How does a small protein grip a surface where acids, bases and greasy side chains lie side by side? That was the problem posed by this site on an ADP-ribosyltransferase, where acidic loops met helices bearing arginines, leucines and aromatic rings. All structures and binding outcomes here were computed predictions, and none was measured.

The target was: MNGPYFHGGVDGLNPGDLLIPGQRKHHDGCPWCEARAKGEAHLGMDGPSQVEGIYFTTDRLYAKHYASLYGAGDLYRVTPVGDVQRSEEDSYDTWVAPTARVEAVVERAVRLTHKERRRLAREWEAADRRKLQELRRAR

The starting minibinder was: GKSVRELRRELSDVANHTGSPRLHRVAMTILEHALEALEEAERNGDPELEERAKEVLREGIEAVEQGDLEALLEAMFQASELT

Here is the predicted structure of the unmutated complex.
């Protein structure tokens, strides 16, 4: 597994900084967020949404997408730190590590262009169709 | 039944709190398509389209609550065909 590796996320980090898992929003007044904070059982809200690692990918556009979700987050080139595990949740090659070090800031305040959004949507649709066919055959 | 605003909020709330990034992404895609269809149904006075959009939202909500990826993907593709 060889780089370069990218992570799109929170803005404002610099080369040498460590990416810290678990930086998530809590929505005050939301019954689901409040129940999770109390450790209460819930339908469809449960615990693994508390991220325990840093996701990264070799696909620069996919990492850029994640940066854009932060409302103008940053795109970083990173070195993973600790044991790396493959993620099976997306069609893109993605991995998770306990933390990662920022090697470079590739782009600040990311916003996807219309063309970039359309490309991602097409790739996701194709991957999701393949996944649905796989699930149906496994039944 | 439930209003469109209630269904929209319910799906969004459940999707935001699941532990699966794929379920979240697909649920939000369902919501985007259904909202576009509902805007078109209001603009054109099309109650059949309105009801189809609501049904897709209900199916998405159920699939997310059950953690049923196959059902969720099916709802997403139905949503994509609303308009």
């Amino acid at each position: 597994m060889n780089g370069p590796y990218f992570h799109g996320g929170v803005d404002g980090l610099n080369p040498g900084d460590l990416l810290i898992p678990g930086q998530r929003k809590h929505h005050d007044g939301c019954p689901w967020c409040e129940a999770r904070a109390k450790g209460e059982a819930h339908l469809g809200m449960d615990g693994p949404s508390q991220v325990e690692g840093i996701y990264f990918t070799t696909d620069r556009l996919y990492a850029k997408h994640y940066a854009s979700l932060y409302g103008a987050g940053d795109l970083y080139r990173v070195t993973p730190v600790g044991d790396v595990q493959r993620s099976e949740e997306d069609s893109y090659d993605t991995w998770v590590a306990p933390t990662a070090r920022v090697e470079a800031v590739v782009e600040r305040a990311v916003r996807l262009t219309h063309k970039e959004r359309r490309r991602l949507a097409r790739e996701w649709e194709a991957a999701d169709r393949r996944k649905l066919q796989e699930l149906r055959r496994a039944r | 039944g439930k209003s469109v605003r209630e269904l929209r909020r319910e799906l969004s709330d459940v999707a935001n709190h699941t532990g699966s990034p794929r379920l979240h992404r697909v649920a939000m895609t369902i919501l985007e398509h259904a909202l576009e269809a509902l805007e078109e149904a209001e603009r054109n006075g099309d109650p059949e389209l309105e009801e189809r959009a609501k049904e897709v939202l209900r199916e998405g909500i159920e699939a997310v609550e059950q953690g049923d990826l196959e059902a969720l993907l099916e709802a997403m593709f139905q949503a994509s065909e609303l308009t």

Each variant was built on the incumbent, the best design so far. Edited residues always belonged to the binder, and the residues they touched to the target.

We began with threonine in place of Ser20, leucine in place of Glu70 and valine in place of Phe77. Ser20 had grazed Glu89, Glu70 had paired with Arg136 and Arg139, and Phe77 had covered Asp128, Arg129 and Leu132. Together the edits made the predicted interaction weaker. No reliable pose emerged, though losing the salt bridges was a plausible cost.

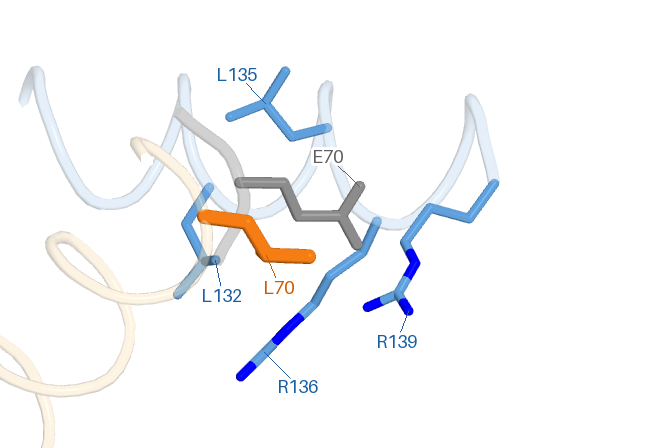
Leucine (orange, new) in place of Glu70 (gray, old), near target Arg136 and Arg139 (blue). Dashes in these pictures mark polar contacts in a single prediction; the text goes by what most predictions agree on, which may be fewer bonds.

Next came asparagine in place of both Ser20, beside Glu89, and Leu73, which lay against Asp128, Lys131 and Leu132. The result was a large loss in predicted binding, with no settled pose. A polar amide may have suited that greasy patch poorly.

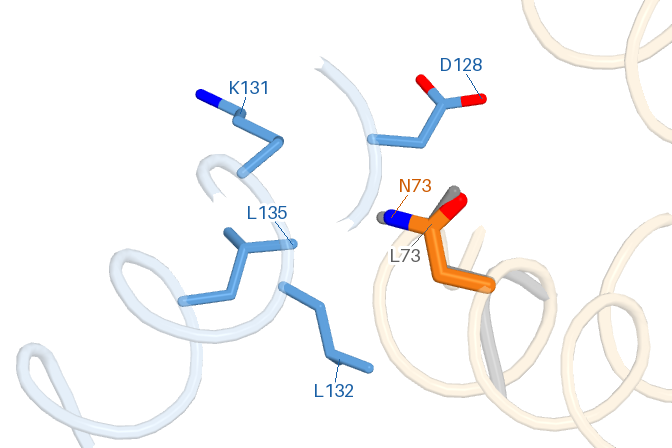
Asparagine in place of Leu73, overlaid on the earlier pose, near target Lys131 and Leu132.

Glutamate in place of Arg25 and glutamine in place of Glu70 altered residues that had bridged to Asp90 and Asp128, and to Arg136 and Arg139, respectively. The pair sharply reduced predicted affinity. The pose was uncertain, but an acid facing acids could have been repelled.

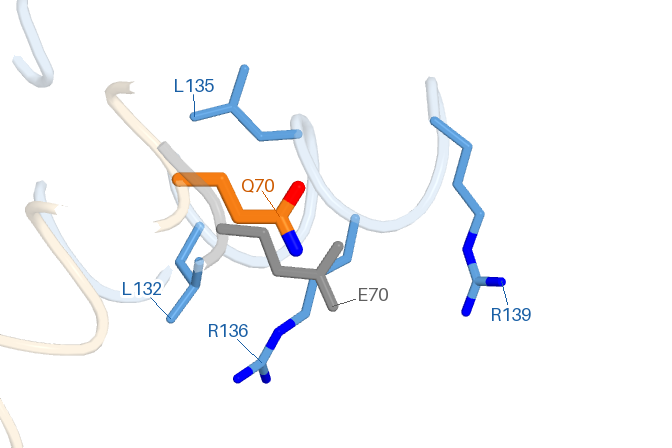
Glutamine in place of Glu70, near target Arg136 and Arg139.

Tyrosine in place of Met76 and tryptophan in place of Phe77 changed two neighbours resting on Asp128. In the model, this seemed to hurt binding badly. No dependable placement was found; perhaps the rings were too bulky.

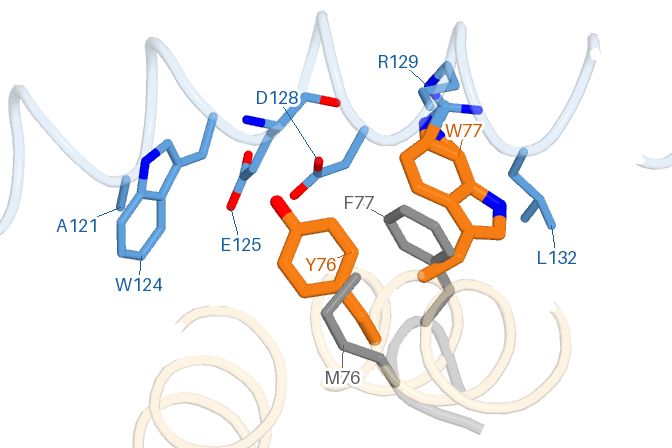
Tyrosine in place of Met76 and tryptophan in place of Phe77, near target Asp128 and Arg129.

Aspartate in place of Phe77, the ring over Asp128, Arg129 and Leu132, was predicted to be detrimental. The pose was unresolved, but repulsion from target Asp128 was a reasonable guess.

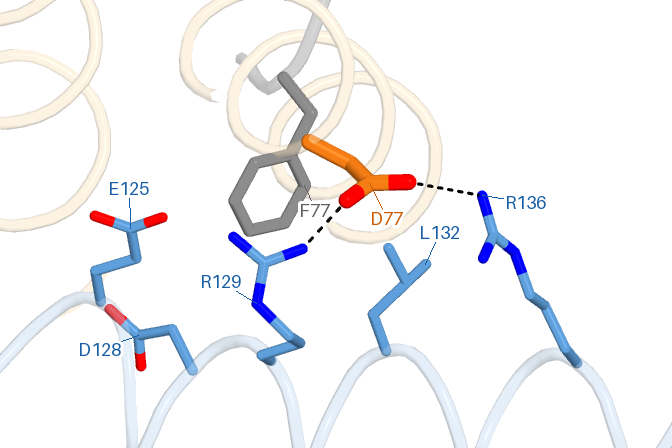
Aspartate in place of Phe77, near target Asp128 and Leu132.

Arginine in place of that same Phe77 came with histidine in place of Arg22, which had touched Lys131 and paired with Asp128. These made the predicted interaction far weaker, with no clear pose. A new cation near target Arg129 may have contributed.

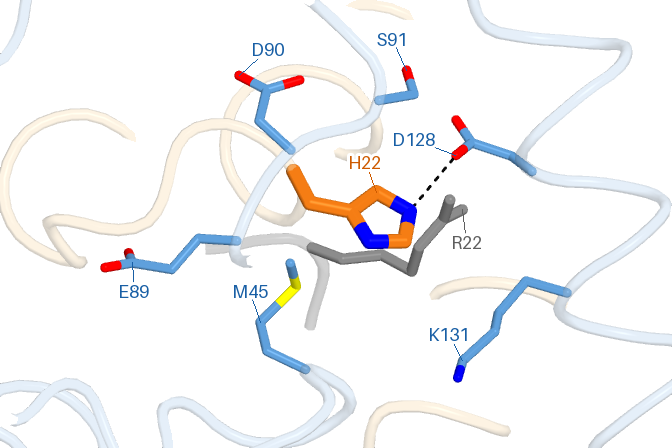
Histidine in place of Arg22, near target Asp128 and Lys131.

Histidine in place of Arg22 returned, with lysine in place of both Pro21, which rested on Glu89, and Val26, which brushed Asp128. The result was a large computed loss. Without a trustworthy pose, the cause stayed open.

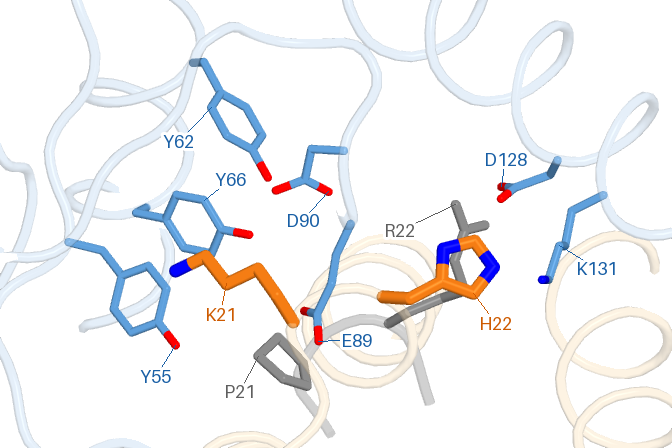
Lysine in place of Pro21 and histidine in place of Arg22, near target Glu89, Asp90 and Asp128.

Another variant had arginine in place of Pro21, on Glu89, and glutamine in place of Asp13, which lacked a steady partner. The edits greatly enhanced predicted affinity, and this became the incumbent. In a shifted pose, Arg21 paired with target Asp90, lay against Tyr55 and Tyr66, and made a backbone hydrogen bond to Glu89. A long cation probably suited this acidic, aromatic pocket, though neither edit was tested alone.

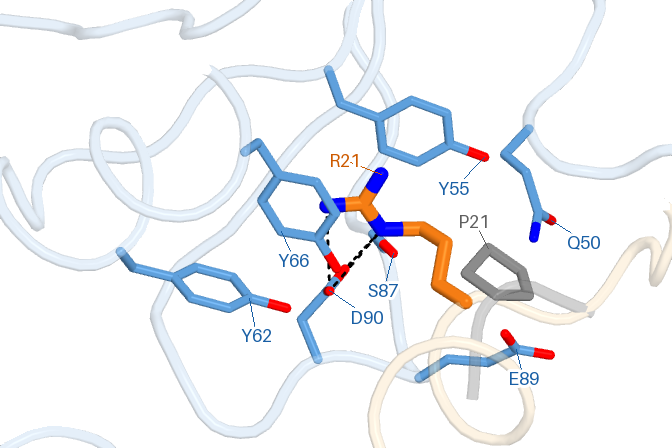
Arginine in place of Pro21, near target Tyr55, Tyr66 and Asp90.

Valine in place of Phe77, still over Asp128, Arg129 and Leu132, now came alone. It was predicted to be beneficial and was kept. Valine only skimmed Arg129 and Leu132, while binder His24 gained a hydrogen bond to target His65. The smaller side chain may have let the binder settle better elsewhere.

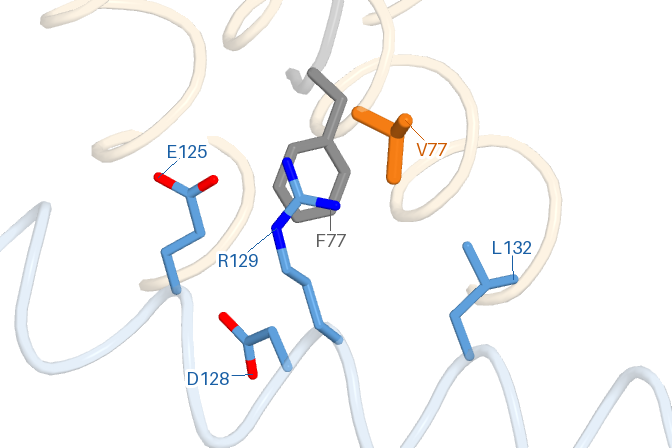
Valine in place of Phe77, near target Arg129 and Leu132.

Isoleucine in place of Ser20, which grazed Asp46 and Glu89, accompanied tyrosine in place of Val64, which grazed Gly44. This seemed to hurt modelled binding severely. Ile20 met target Tyr66 and Leu69, and Tyr64 met Met45, but the binder shifted and its His24 lost that hydrogen bond. The new packing apparently displaced a better arrangement.

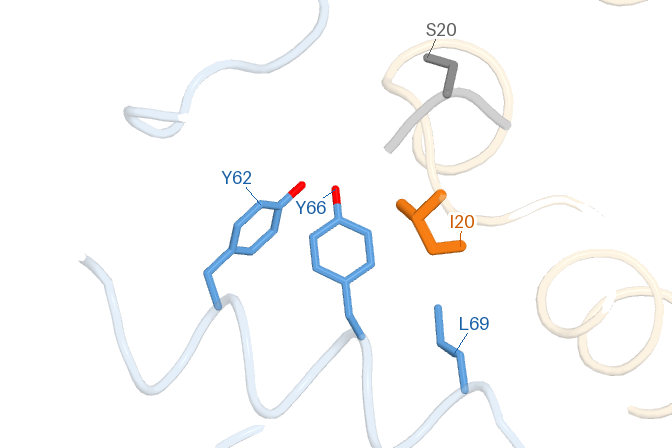
Isoleucine in place of Ser20, with the old binder overlaid on the new pose, near target Tyr66 and Leu69.

Then came aspartate in place of Glu39, isoleucine in place of Met76 and alanine in place of Val77. Glu39 had no steady partner, Met76 lay on Glu125 and Asp128, and Val77 skimmed Arg129 and Leu132. The predicted interaction was neither stronger nor weaker, so the incumbent stayed. Ile76 and Ala77 made only light contact, suggesting that close packing there was dispensable.

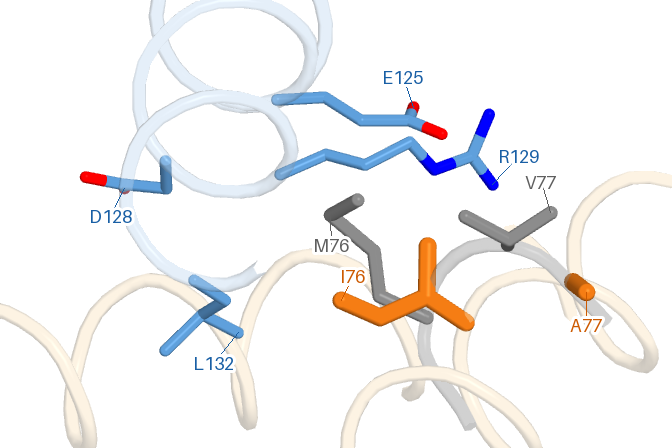
Isoleucine in place of Met76 and alanine in place of Val77, near target Glu125 and Arg129.

Valine in place of His17 joined tyrosine in place of His24 and leucine in place of Glu70. His17 had touched Trp32 and Cys33, His24 had bonded to His65, and Glu70 had paired with Arg139. The result was a large predicted loss. The pose moved, leaving Val17 without a partner, Tyr24 on Gly47 and Leu70 on Leu135. Several anchors had probably gone at once.

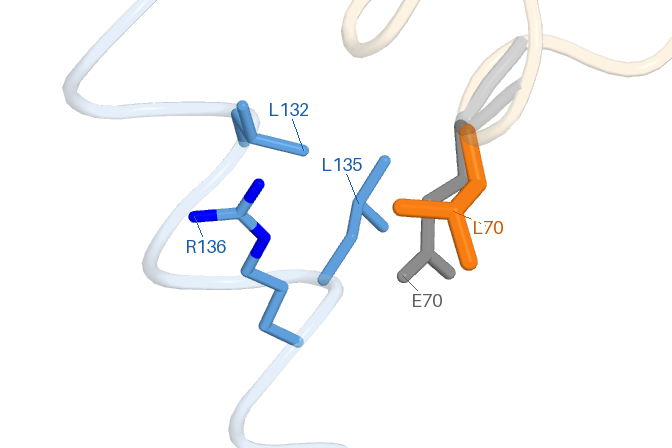
Leucine in place of Glu70, with the old binder overlaid on the new pose, near target Leu135 and Arg136.

Glutamate in place of Arg21, the partner of Asp90, came with tyrosine in place of Thr29, which brushed Ala121, Trp124 and Glu125. The pair greatly reduced predicted affinity and left no convincing pose. Charge repulsion, crowding or both could have been responsible.

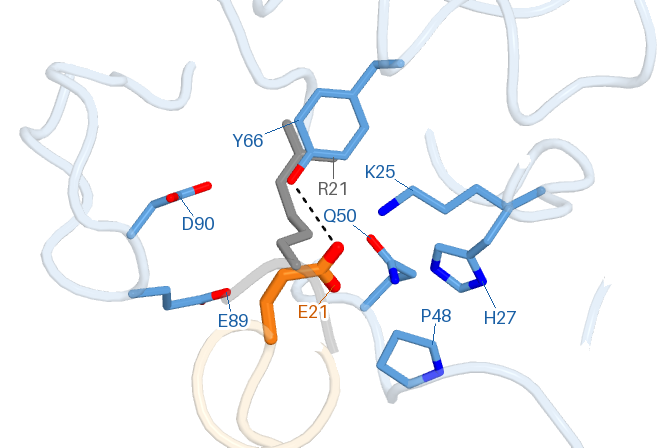
Glutamate in place of Arg21, near target Glu89 and Asp90.

Next were lysine in place of Gly19, valine in place of Thr29 and phenylalanine in place of Val64. The old residues had made glancing contacts around Gln50, Trp124 and Gly44, respectively. The set was predicted to be beneficial and was carried forward. Lys19 paired with target Glu52 and made a backbone hydrogen bond to Asp46, Val29 nestled against Ala121, Trp124 and Glu125, and Phe64 brushed Leu43 and Met45. Charge pairing and snugger packing may both have helped.

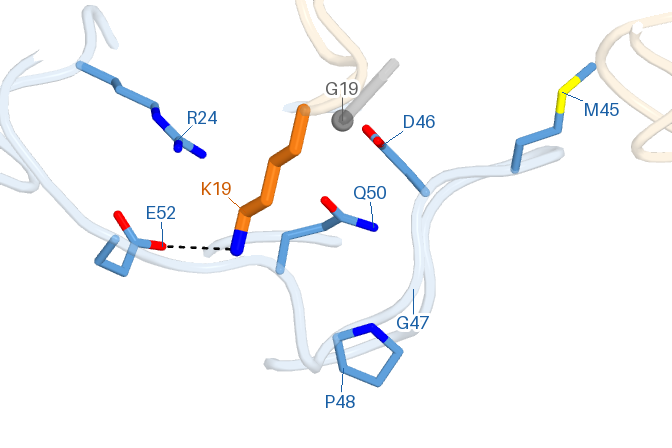
Lysine in place of Gly19, near target Asp46, Gln50 and Glu52.

Leucine in place of Gln13, which lay on Trp32, came with glutamine in place of both Glu65, on Leu43, and Gly67, beside Gly44 and Met45. This seemed not to matter for computed binding, and was not kept. Leu13 touched Cys30 and binder Leu69 reached target Lys131, perhaps offsetting lost hydrogen bonds to target Asp46.

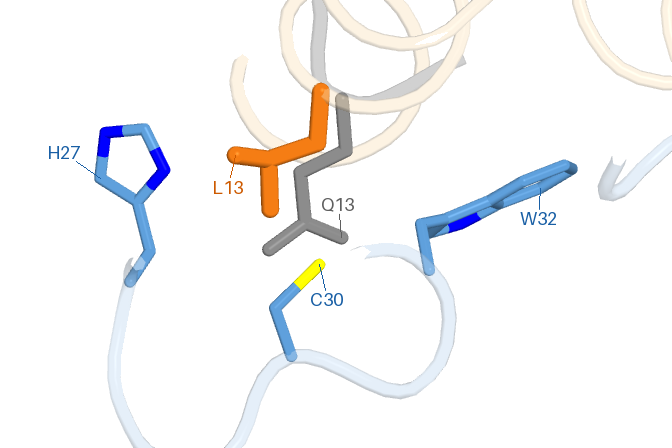
Leucine in place of Gln13, near target Cys30 and Trp32.

Lysine in place of Glu65, which leaned on Leu43, left the predicted interaction about as strong, and the incumbent stood. Lysine found no steady partner, suggesting that this contact contributed little.

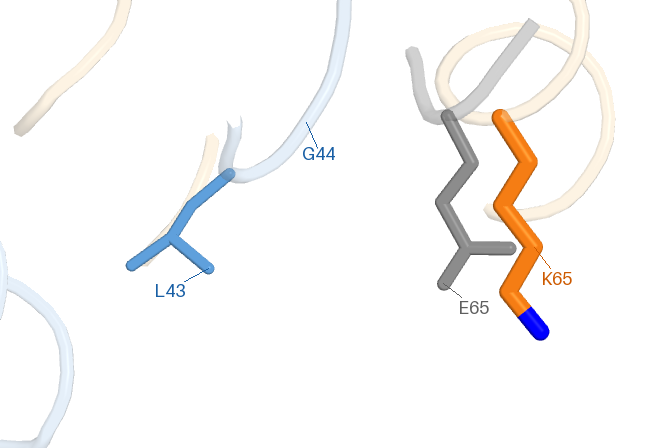
Lysine in place of Glu65, near target Leu43 and Gly44.

For arginine in place of Leu73, which sat against Asp128, Lys131 and Leu132, the result was a loss in predicted binding. Arginine held none of those contacts. The patch apparently preferred a compact hydrocarbon to a long, charged side chain.

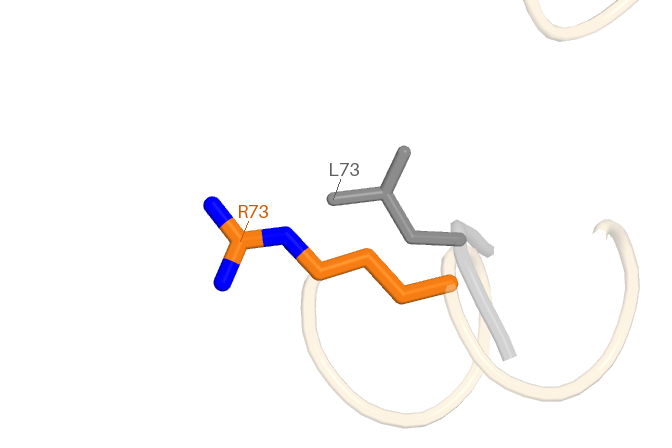
Arginine in place of Leu73, with the old binder overlaid on the new pose and no target residue close enough to draw.

Serine in place of His24 came with leucine in place of Arg25. His24 had bonded to His65, and Arg25 to Tyr62, Asp90 and the Glu89 backbone. The edits sharply reduced predicted affinity. Ser24 merely grazed target Leu69, while Leu25 still lay against Tyr62 and Trp124, so packing alone seemed unable to replace the polar bonds.

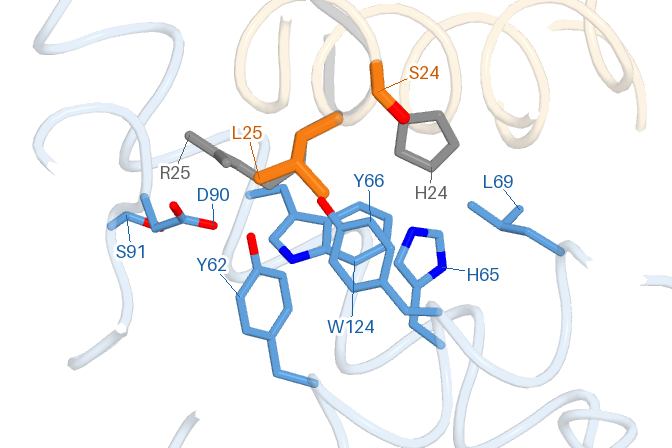
Serine in place of His24 and leucine in place of Arg25, near target Tyr62, His65 and Asp90.

The best design overall, predicted to bind far better than the start, carried Gln13, Lys19, Arg21, Val29, Phe64 and Val77: GKSVRELRRELSQVANHTKSRRLHRVAMVILEHALEALEEAERNGDPELEERAKEVLREGIEAFEQGDLEALLEAMVQASELT

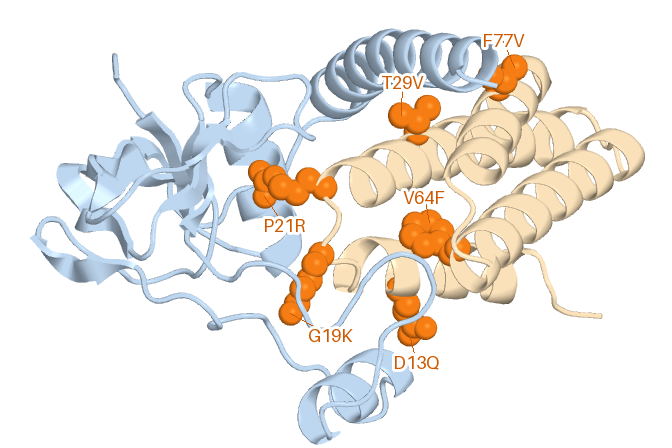
The final complex, with the target pale blue, the binder pale orange and side chains differing from the start as orange spheres.

So what did this target want? The predictions favored cations facing its acidic loops: binder Arg21 and Arg25 at target Asp90 and the nearby tyrosines, and binder Lys19 at target Glu52. They also favored a hydrogen-bonding histidine at binder position 24, an acid at 70 facing target Arg139, and compact hydrophobic side chains at 29, 73 and 77 along the target's helix. Of these, only positions 73 and 77 were tested singly. The predictions argued against charge at binder position 73 and an acid at 77 and, less certainly, against acids at 21 or 25, larger rings at 76 and 77, and trading polar anchors for greasy contact.